# Side-chain changes in a minibinder against a Pseudomonas jacalin-type lectin domain

The target was a jacalin-type lectin domain-containing protein from Pseudomonas.

Target sequence: MSRALQLNPSIMRINDPAFLTATINGGTGPHLRIIKVPSPLNFNSTSTPSLTWKTYPQGELLVLSAGHTKNGTTVRFEIVFFVKPLTGQYPISGDSDRNALTYYSDPVAGTLHKGVEGTLNIEYDEINETLRGTFYGRFDQGGVEGADLFPINGEFLAYGGQSSKKSK

Starting binder sequence: MEKKLTFKEIIKEIGSIIKDLKKVLSETYVKSLQKVVKKKLKNANNPLDLFEIAYILYLYIQDYGNDKSEAIKKKIEELMENVR

All structures were model-generated, and all binding effects were predicted from them rather than measured.

## 1. Leu48Val

Our model estimated that Leu48Val, in the binder's third helix, left binding about the same. Valine packed against target Phe82 as leucine had, suggesting that a smaller hydrophobic group sufficed. Elsewhere, binder Arg84 lost contact with target Pro57. The starting sequence remained the working design.

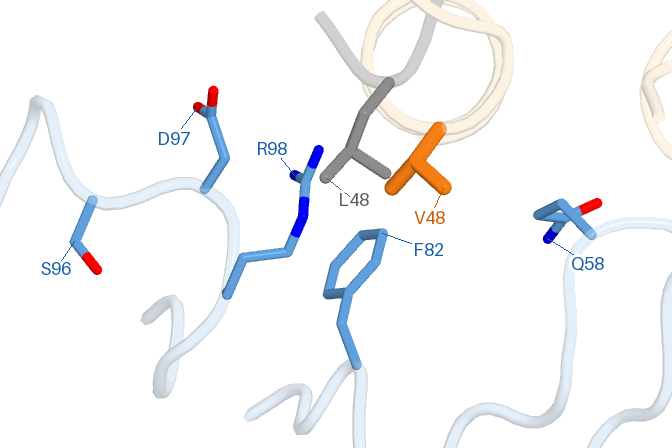
Leu48Val near target Phe82 and Asp97, with the old side chain gray, the new one orange and target residues blue. The close-ups each come from a single predicted structure, whose polar contacts are dashed; the text follows the consensus of the predictions, so the two can differ.

## 2. Val36Ile and Phe51Gln

Introduced into the working design, Val36Ile and Phe51Gln produced a predicted loss in binding and were discarded. Binder Val36 had touched target Gly142, while binder Phe51 had nestled among target Tyr56, Gln58, Leu61 and Phe82. The mutant could not be placed reliably. Polar glutamine probably suited that largely hydrophobic patch poorly, although neither change was tested alone.

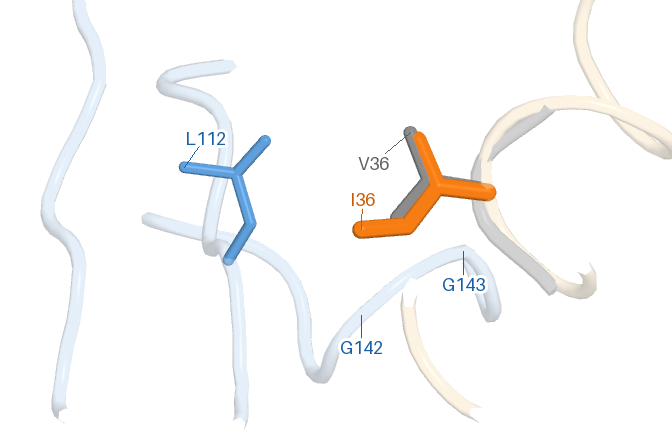
Val36Ile, laid onto the earlier pose, near target Leu112, Gly142 and Gly143.

## 3. Met80His

The Met80His mutant's affinity was estimated to be lower than that of the working design, so methionine stayed. In the binder's fourth helix, it had rested against target Tyr56. Histidine, more rigid and polar, may have fitted that ring less well, but the mutant's pose was too uncertain to tell.

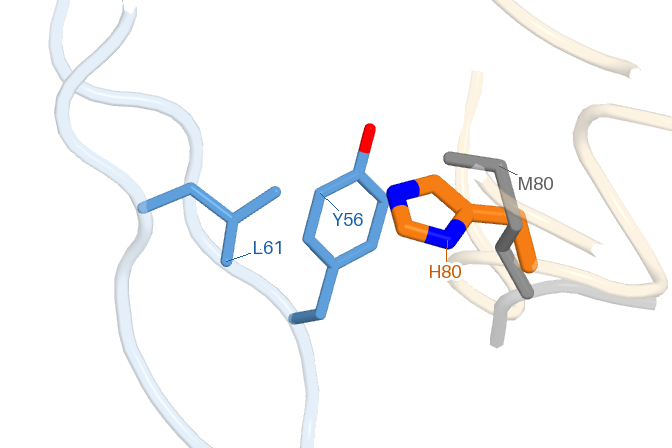
Met80His, superimposed on the earlier pose, beside target Tyr56 and Leu61.

## 4. Glu81Trp

Our model estimated that Glu81Trp made little difference to binding, and it was not kept. Glutamate in the binder's fourth helix had only grazed the surface, whereas tryptophan lay against target Tyr56, Pro57 and Lys166. The added contact brought no evident benefit.

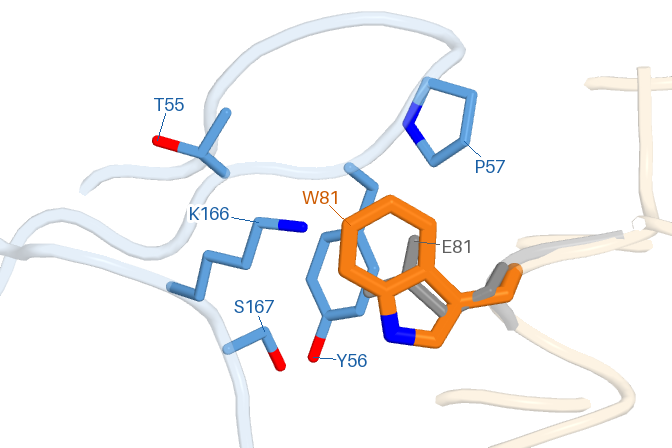
Glu81Trp near target Tyr56, Pro57 and Lys166.

## 5. Tyr64His

Placed in the loop after the binder's third helix, Tyr64His produced a computed loss in binding and was dropped. Tyrosine had touched target Pro107 and hydrogen-bonded to the target backbone at Asp106 and Thr111. Histidine was perhaps too short to do likewise, though no dependable pose emerged.

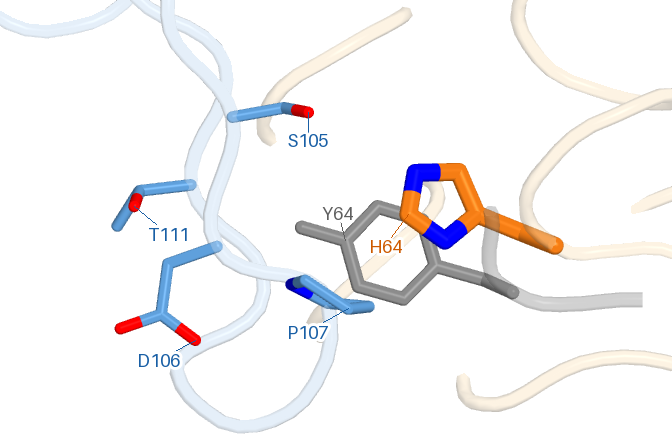
Tyr64His near target Asp106, Pro107 and Thr111.

## 6. Val30Thr

The Val30Thr mutant's affinity was estimated to be far higher, and it became the working design. Neither residue, in the binder's second helix, made lasting contact with the target. Elsewhere, binder Gln62 gained contact with target Arg76 and a hydrogen bond to target Glu78, and binder Tyr29 met target Thr111. Binder Tyr29, Asp63 and Tyr64 gave up hydrogen bonds. The benefit was presumably indirect, perhaps through a resettling of the helices.

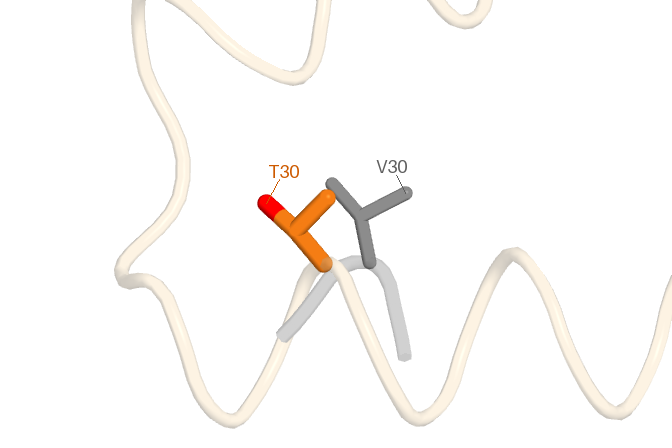
Val30Thr, with no target residue close enough to draw.

## 7. Asp63Asn

Our model estimated that Asp63Asn diminished binding, so aspartate stayed. This binder loop residue had touched target Thr74 and formed a salt bridge with target Arg76. Asparagine instead hydrogen-bonded to target Arg76 and Ser105, neutral interactions that apparently could not replace the charge pair.

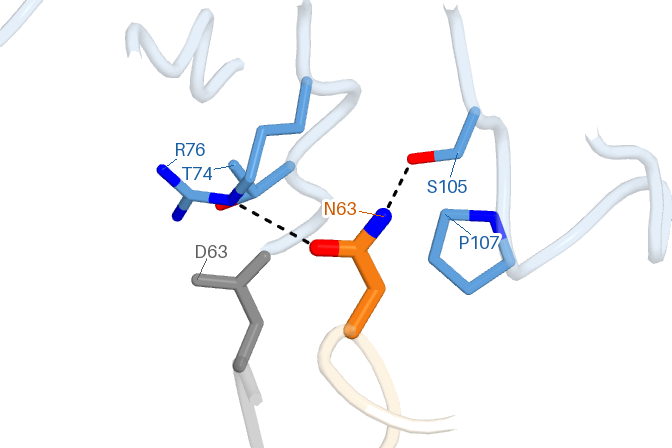
Asp63Asn among target Thr74, Arg76, Ser105 and Pro107.

## 8. Lys42Arg

Introduced into the working design's second helix, Lys42Arg produced a predicted gain in binding and was kept. Neither side chain engaged the target steadily, so the contacts left the gain unexplained. Later models showed the arginine in a salt bridge with target Glu145, a possible contributor.

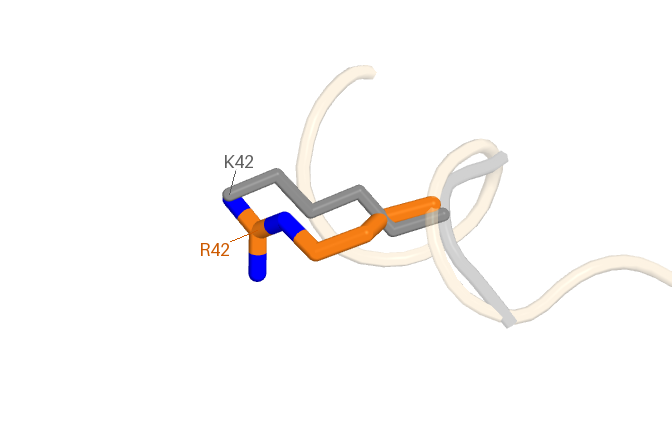
Lys42Arg, with no target residue near enough to appear.

## 9. Tyr64Phe and Arg84His

With Tyr64Phe and Arg84His, affinity was estimated to be higher than that of the working design, and both were carried forward. Binder Tyr64 by now only brushed target Pro107, so its hydroxyl was probably dispensable; phenylalanine made no stable contact. At the binder's C-terminus, histidine replaced a loosely engaged arginine, packing against target Pro57 with a backbone hydrogen bond to target Gln58, which binder Val83 also now touched. Each change's share remained unresolved.

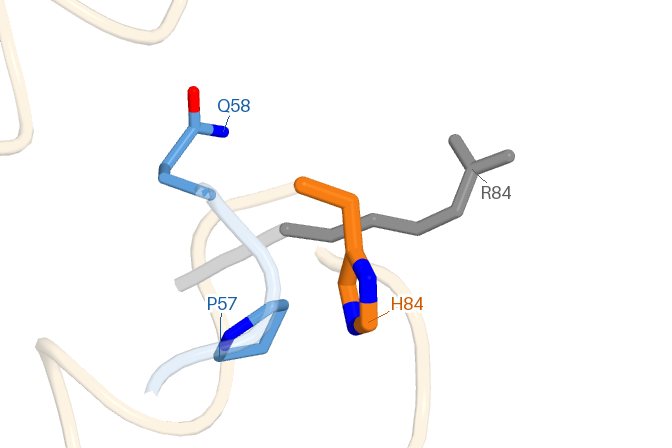
Arg84His beside target Pro57 and Gln58.

## 10. Glu52Phe

Our model estimated that Glu52Phe greatly diminished binding, and it was rejected. From the binder's third helix, glutamate had touched target Leu101, hydrogen-bonded to target Tyr103 and formed a salt bridge with target Lys114. Phenylalanine lay against target Phe82 and Asp97 instead, and the binder shifted, suggesting that the polar interactions had held it in register.

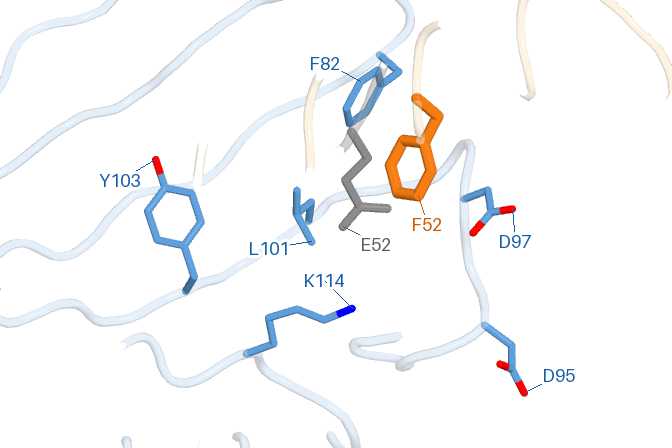
Glu52Phe with target Phe82, Asp97, Leu101, Tyr103 and Lys114.

## 11. Lys39Phe and Asp63Asn

Added to the working design, Lys39Phe and Asp63Asn produced a large predicted loss in binding; neither was kept. Lysine in the binder's second helix had rested on target Gly143, whereas phenylalanine merely skimmed target Gly94 and Asp95. Asparagine traded the salt bridge with target Arg76 for a hydrogen bond to target Ser105. Already unfavorable alone, it probably explained part of the loss.

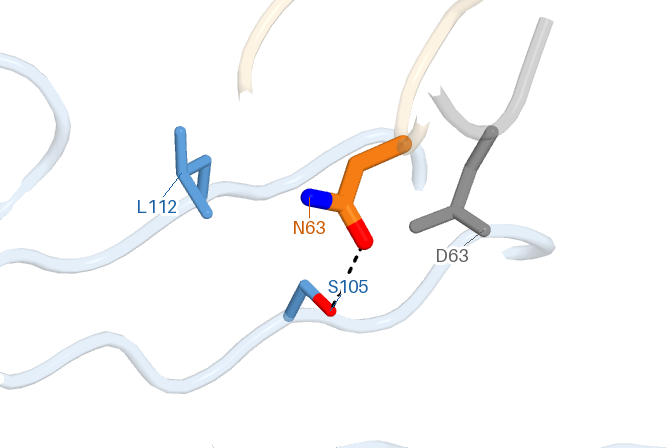
Asp63Asn near target Ser105 and Leu112, with the old binder laid onto the new pose.

## 12. Lys39Phe and Glu81Met

The affinity of the mutant bearing Lys39Phe and Glu81Met was estimated to be far lower, and the working design stood. Binder position 39 exchanged target Gly143 for Glu145, while methionine kept contact with target Tyr56 and added Pro57. Binder Thr28, Tyr29 and Gln62 lost packing. Replacing a positive charge with a ring beside an acidic residue was a plausible cost.

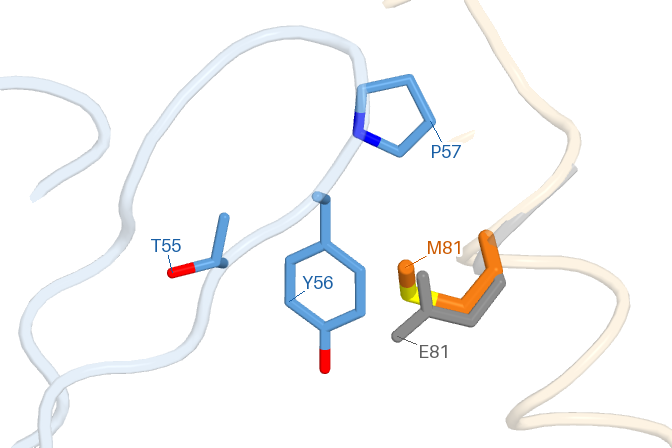
Glu81Met beside target Thr55, Tyr56 and Pro57.

## 13. Arg42Ala, Tyr60Val and Asp63Trp

Our model estimated that Arg42Ala, Tyr60Val and Asp63Trp together sharply diminished binding, and all were discarded. Alanine removed the salt bridge to target Glu145, and valine scarcely reached target Leu112, on which tyrosine had rested. Tryptophan lay across target Arg76, Glu78 and Ser105 but could not pair with the arginine's charge. Any of these losses could have contributed.

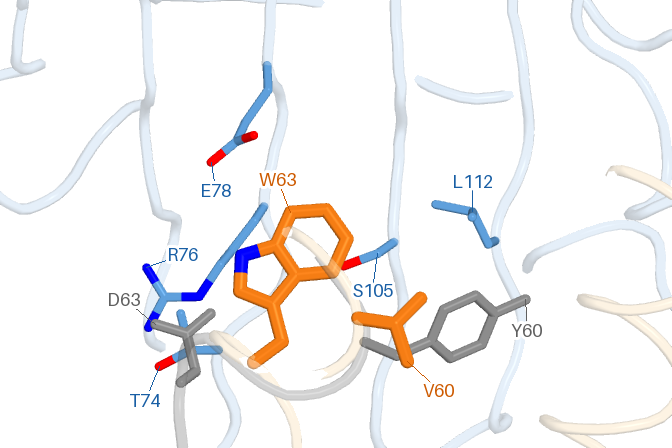
Asp63Trp and Tyr60Val with target Arg76, Glu78, Ser105 and Leu112.

## 14. His84Thr

Introduced into the working design, His84Thr produced essentially no net change in predicted binding, so histidine stayed. Threonine preserved both the packing against target Pro57 and the backbone hydrogen bond to target Gln58. Neither interaction appeared to require the histidine ring.

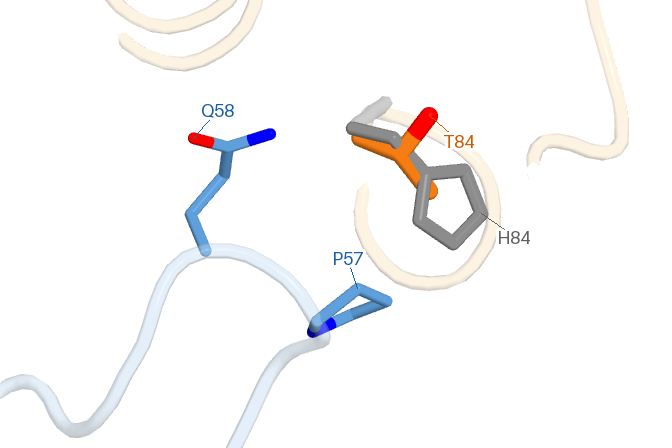
His84Thr next to target Pro57 and Gln58.

## 15. Pro47Tyr, Glu81Met and Val83Ile

With Pro47Tyr, Glu81Met and Val83Ile, affinity was estimated to be higher, and this mutant became the working design. Binder position 47 only grazed target Gln58 before and after. Methionine extended contact from target Tyr56 to Pro57, while isoleucine stayed against target Gln58 but lost valine's backbone hydrogen bond. Binder Glu77 also reached target Tyr56. Broader packing here may have helped, though no change was isolated.

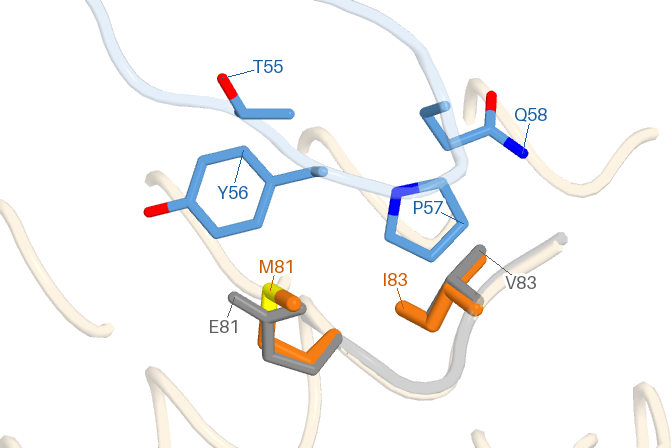
Glu81Met and Val83Ile along target Tyr56, Pro57 and Gln58.

## 16. Phe7Ala and Lys39Phe

Our model estimated that Phe7Ala with Lys39Phe severely diminished binding, and both were dropped. Position 7, in the binder's first helix, had no persistent target contact either way, although alanine might have loosened the fold. Binder Phe39 touched target Gly143 and Glu145, while binder Tyr29 lost target Pro107 and Thr111, suggesting a disturbance along the second helix.

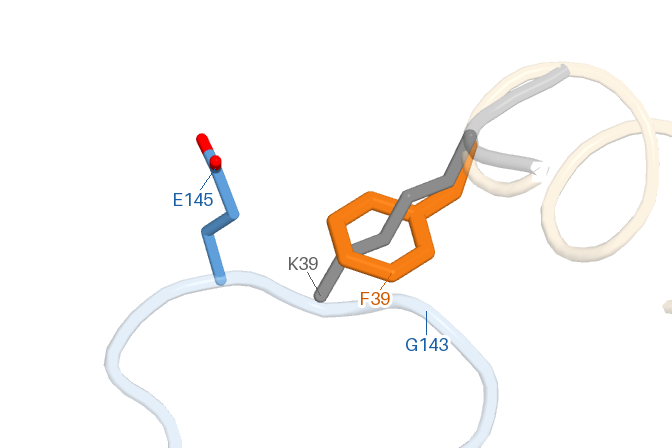
Lys39Phe beside target Gly143 and Glu145.

## 17. Lys39Phe, Leu48Phe and Met80Lys

Introduced together, Lys39Phe, Leu48Phe and Met80Lys produced a large computed loss in binding and were rejected. Binder Phe39 left target Gly143 for Glu145. Binder Phe48 kept target Phe82 but exchanged target Asp97 for Arg98, and binder Lys80 added a hydrogen bond to target Tyr56. Every mutant containing Lys39Phe had fared far worse, making it the leading suspect, although it was never tested alone.

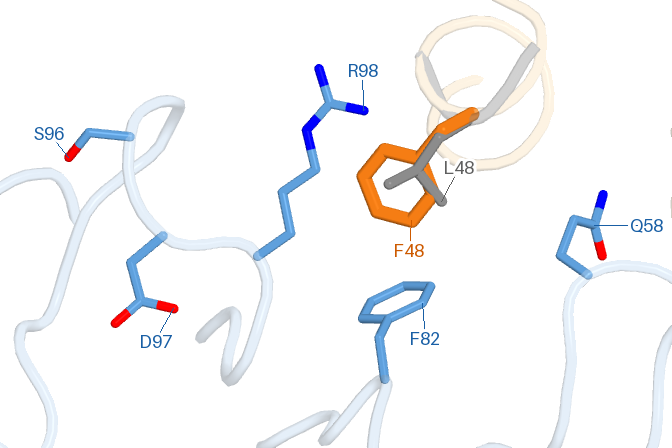
Leu48Phe near target Phe82, Asp97 and Arg98.

## The resulting design and the target's preferences

Mutant 15 was the best design, carrying Val30Thr, Lys42Arg, Pro47Tyr, Tyr64Phe, Glu81Met, Val83Ile and Arg84His. Its interface was modelled with confidence, and its predicted binding far exceeded that of the starting binder.

Final sequence: MEKKLTFKEIIKEIGSIIKDLKKVLSETYTKSLQKVVKKKLRNANNYLDLFEIAYILYLYIQDFGNDKSEAIKKKIEELMMNIH

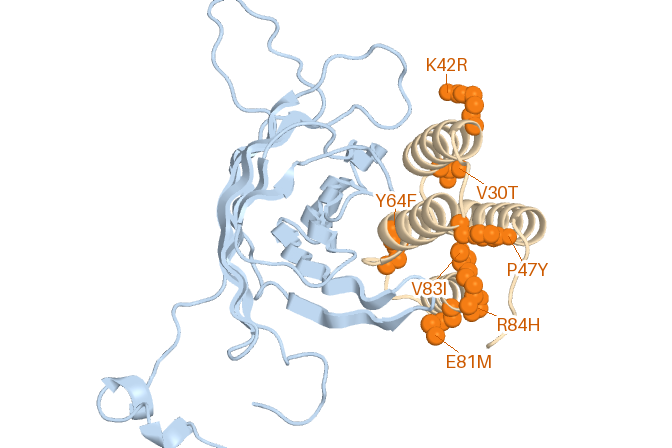
The final complex, with the target pale blue, the binder pale orange and side chains differing from the start as orange spheres.

The predictions favored a binder whose third helix laid nonpolar bulk across the target's strands: binder Phe51 against target Tyr56, Leu61 and Phe82, and binder Tyr55, Ile56, Leu59 and Tyr60 over target Tyr103 and Leu112. Around this core they favored complementary charges, with binder Glu52, Asp63 and Arg42 facing target Lys114, Arg76 and Glu145, respectively. Methionines at binder positions 80 and 81 appeared to suit the target's Tyr56 and Pro57 edge, histidine or threonine served at binder position 84, and binder Thr30 helped without steady contact.

The predictions argued against removing the binder's negative charges at 52 and 63, against histidine at 80 and, less directly, against phenylalanine at 39 or glutamine at 51. Added bulk or a new hydrogen bond did not compensate in any mutant that gave up a salt bridge.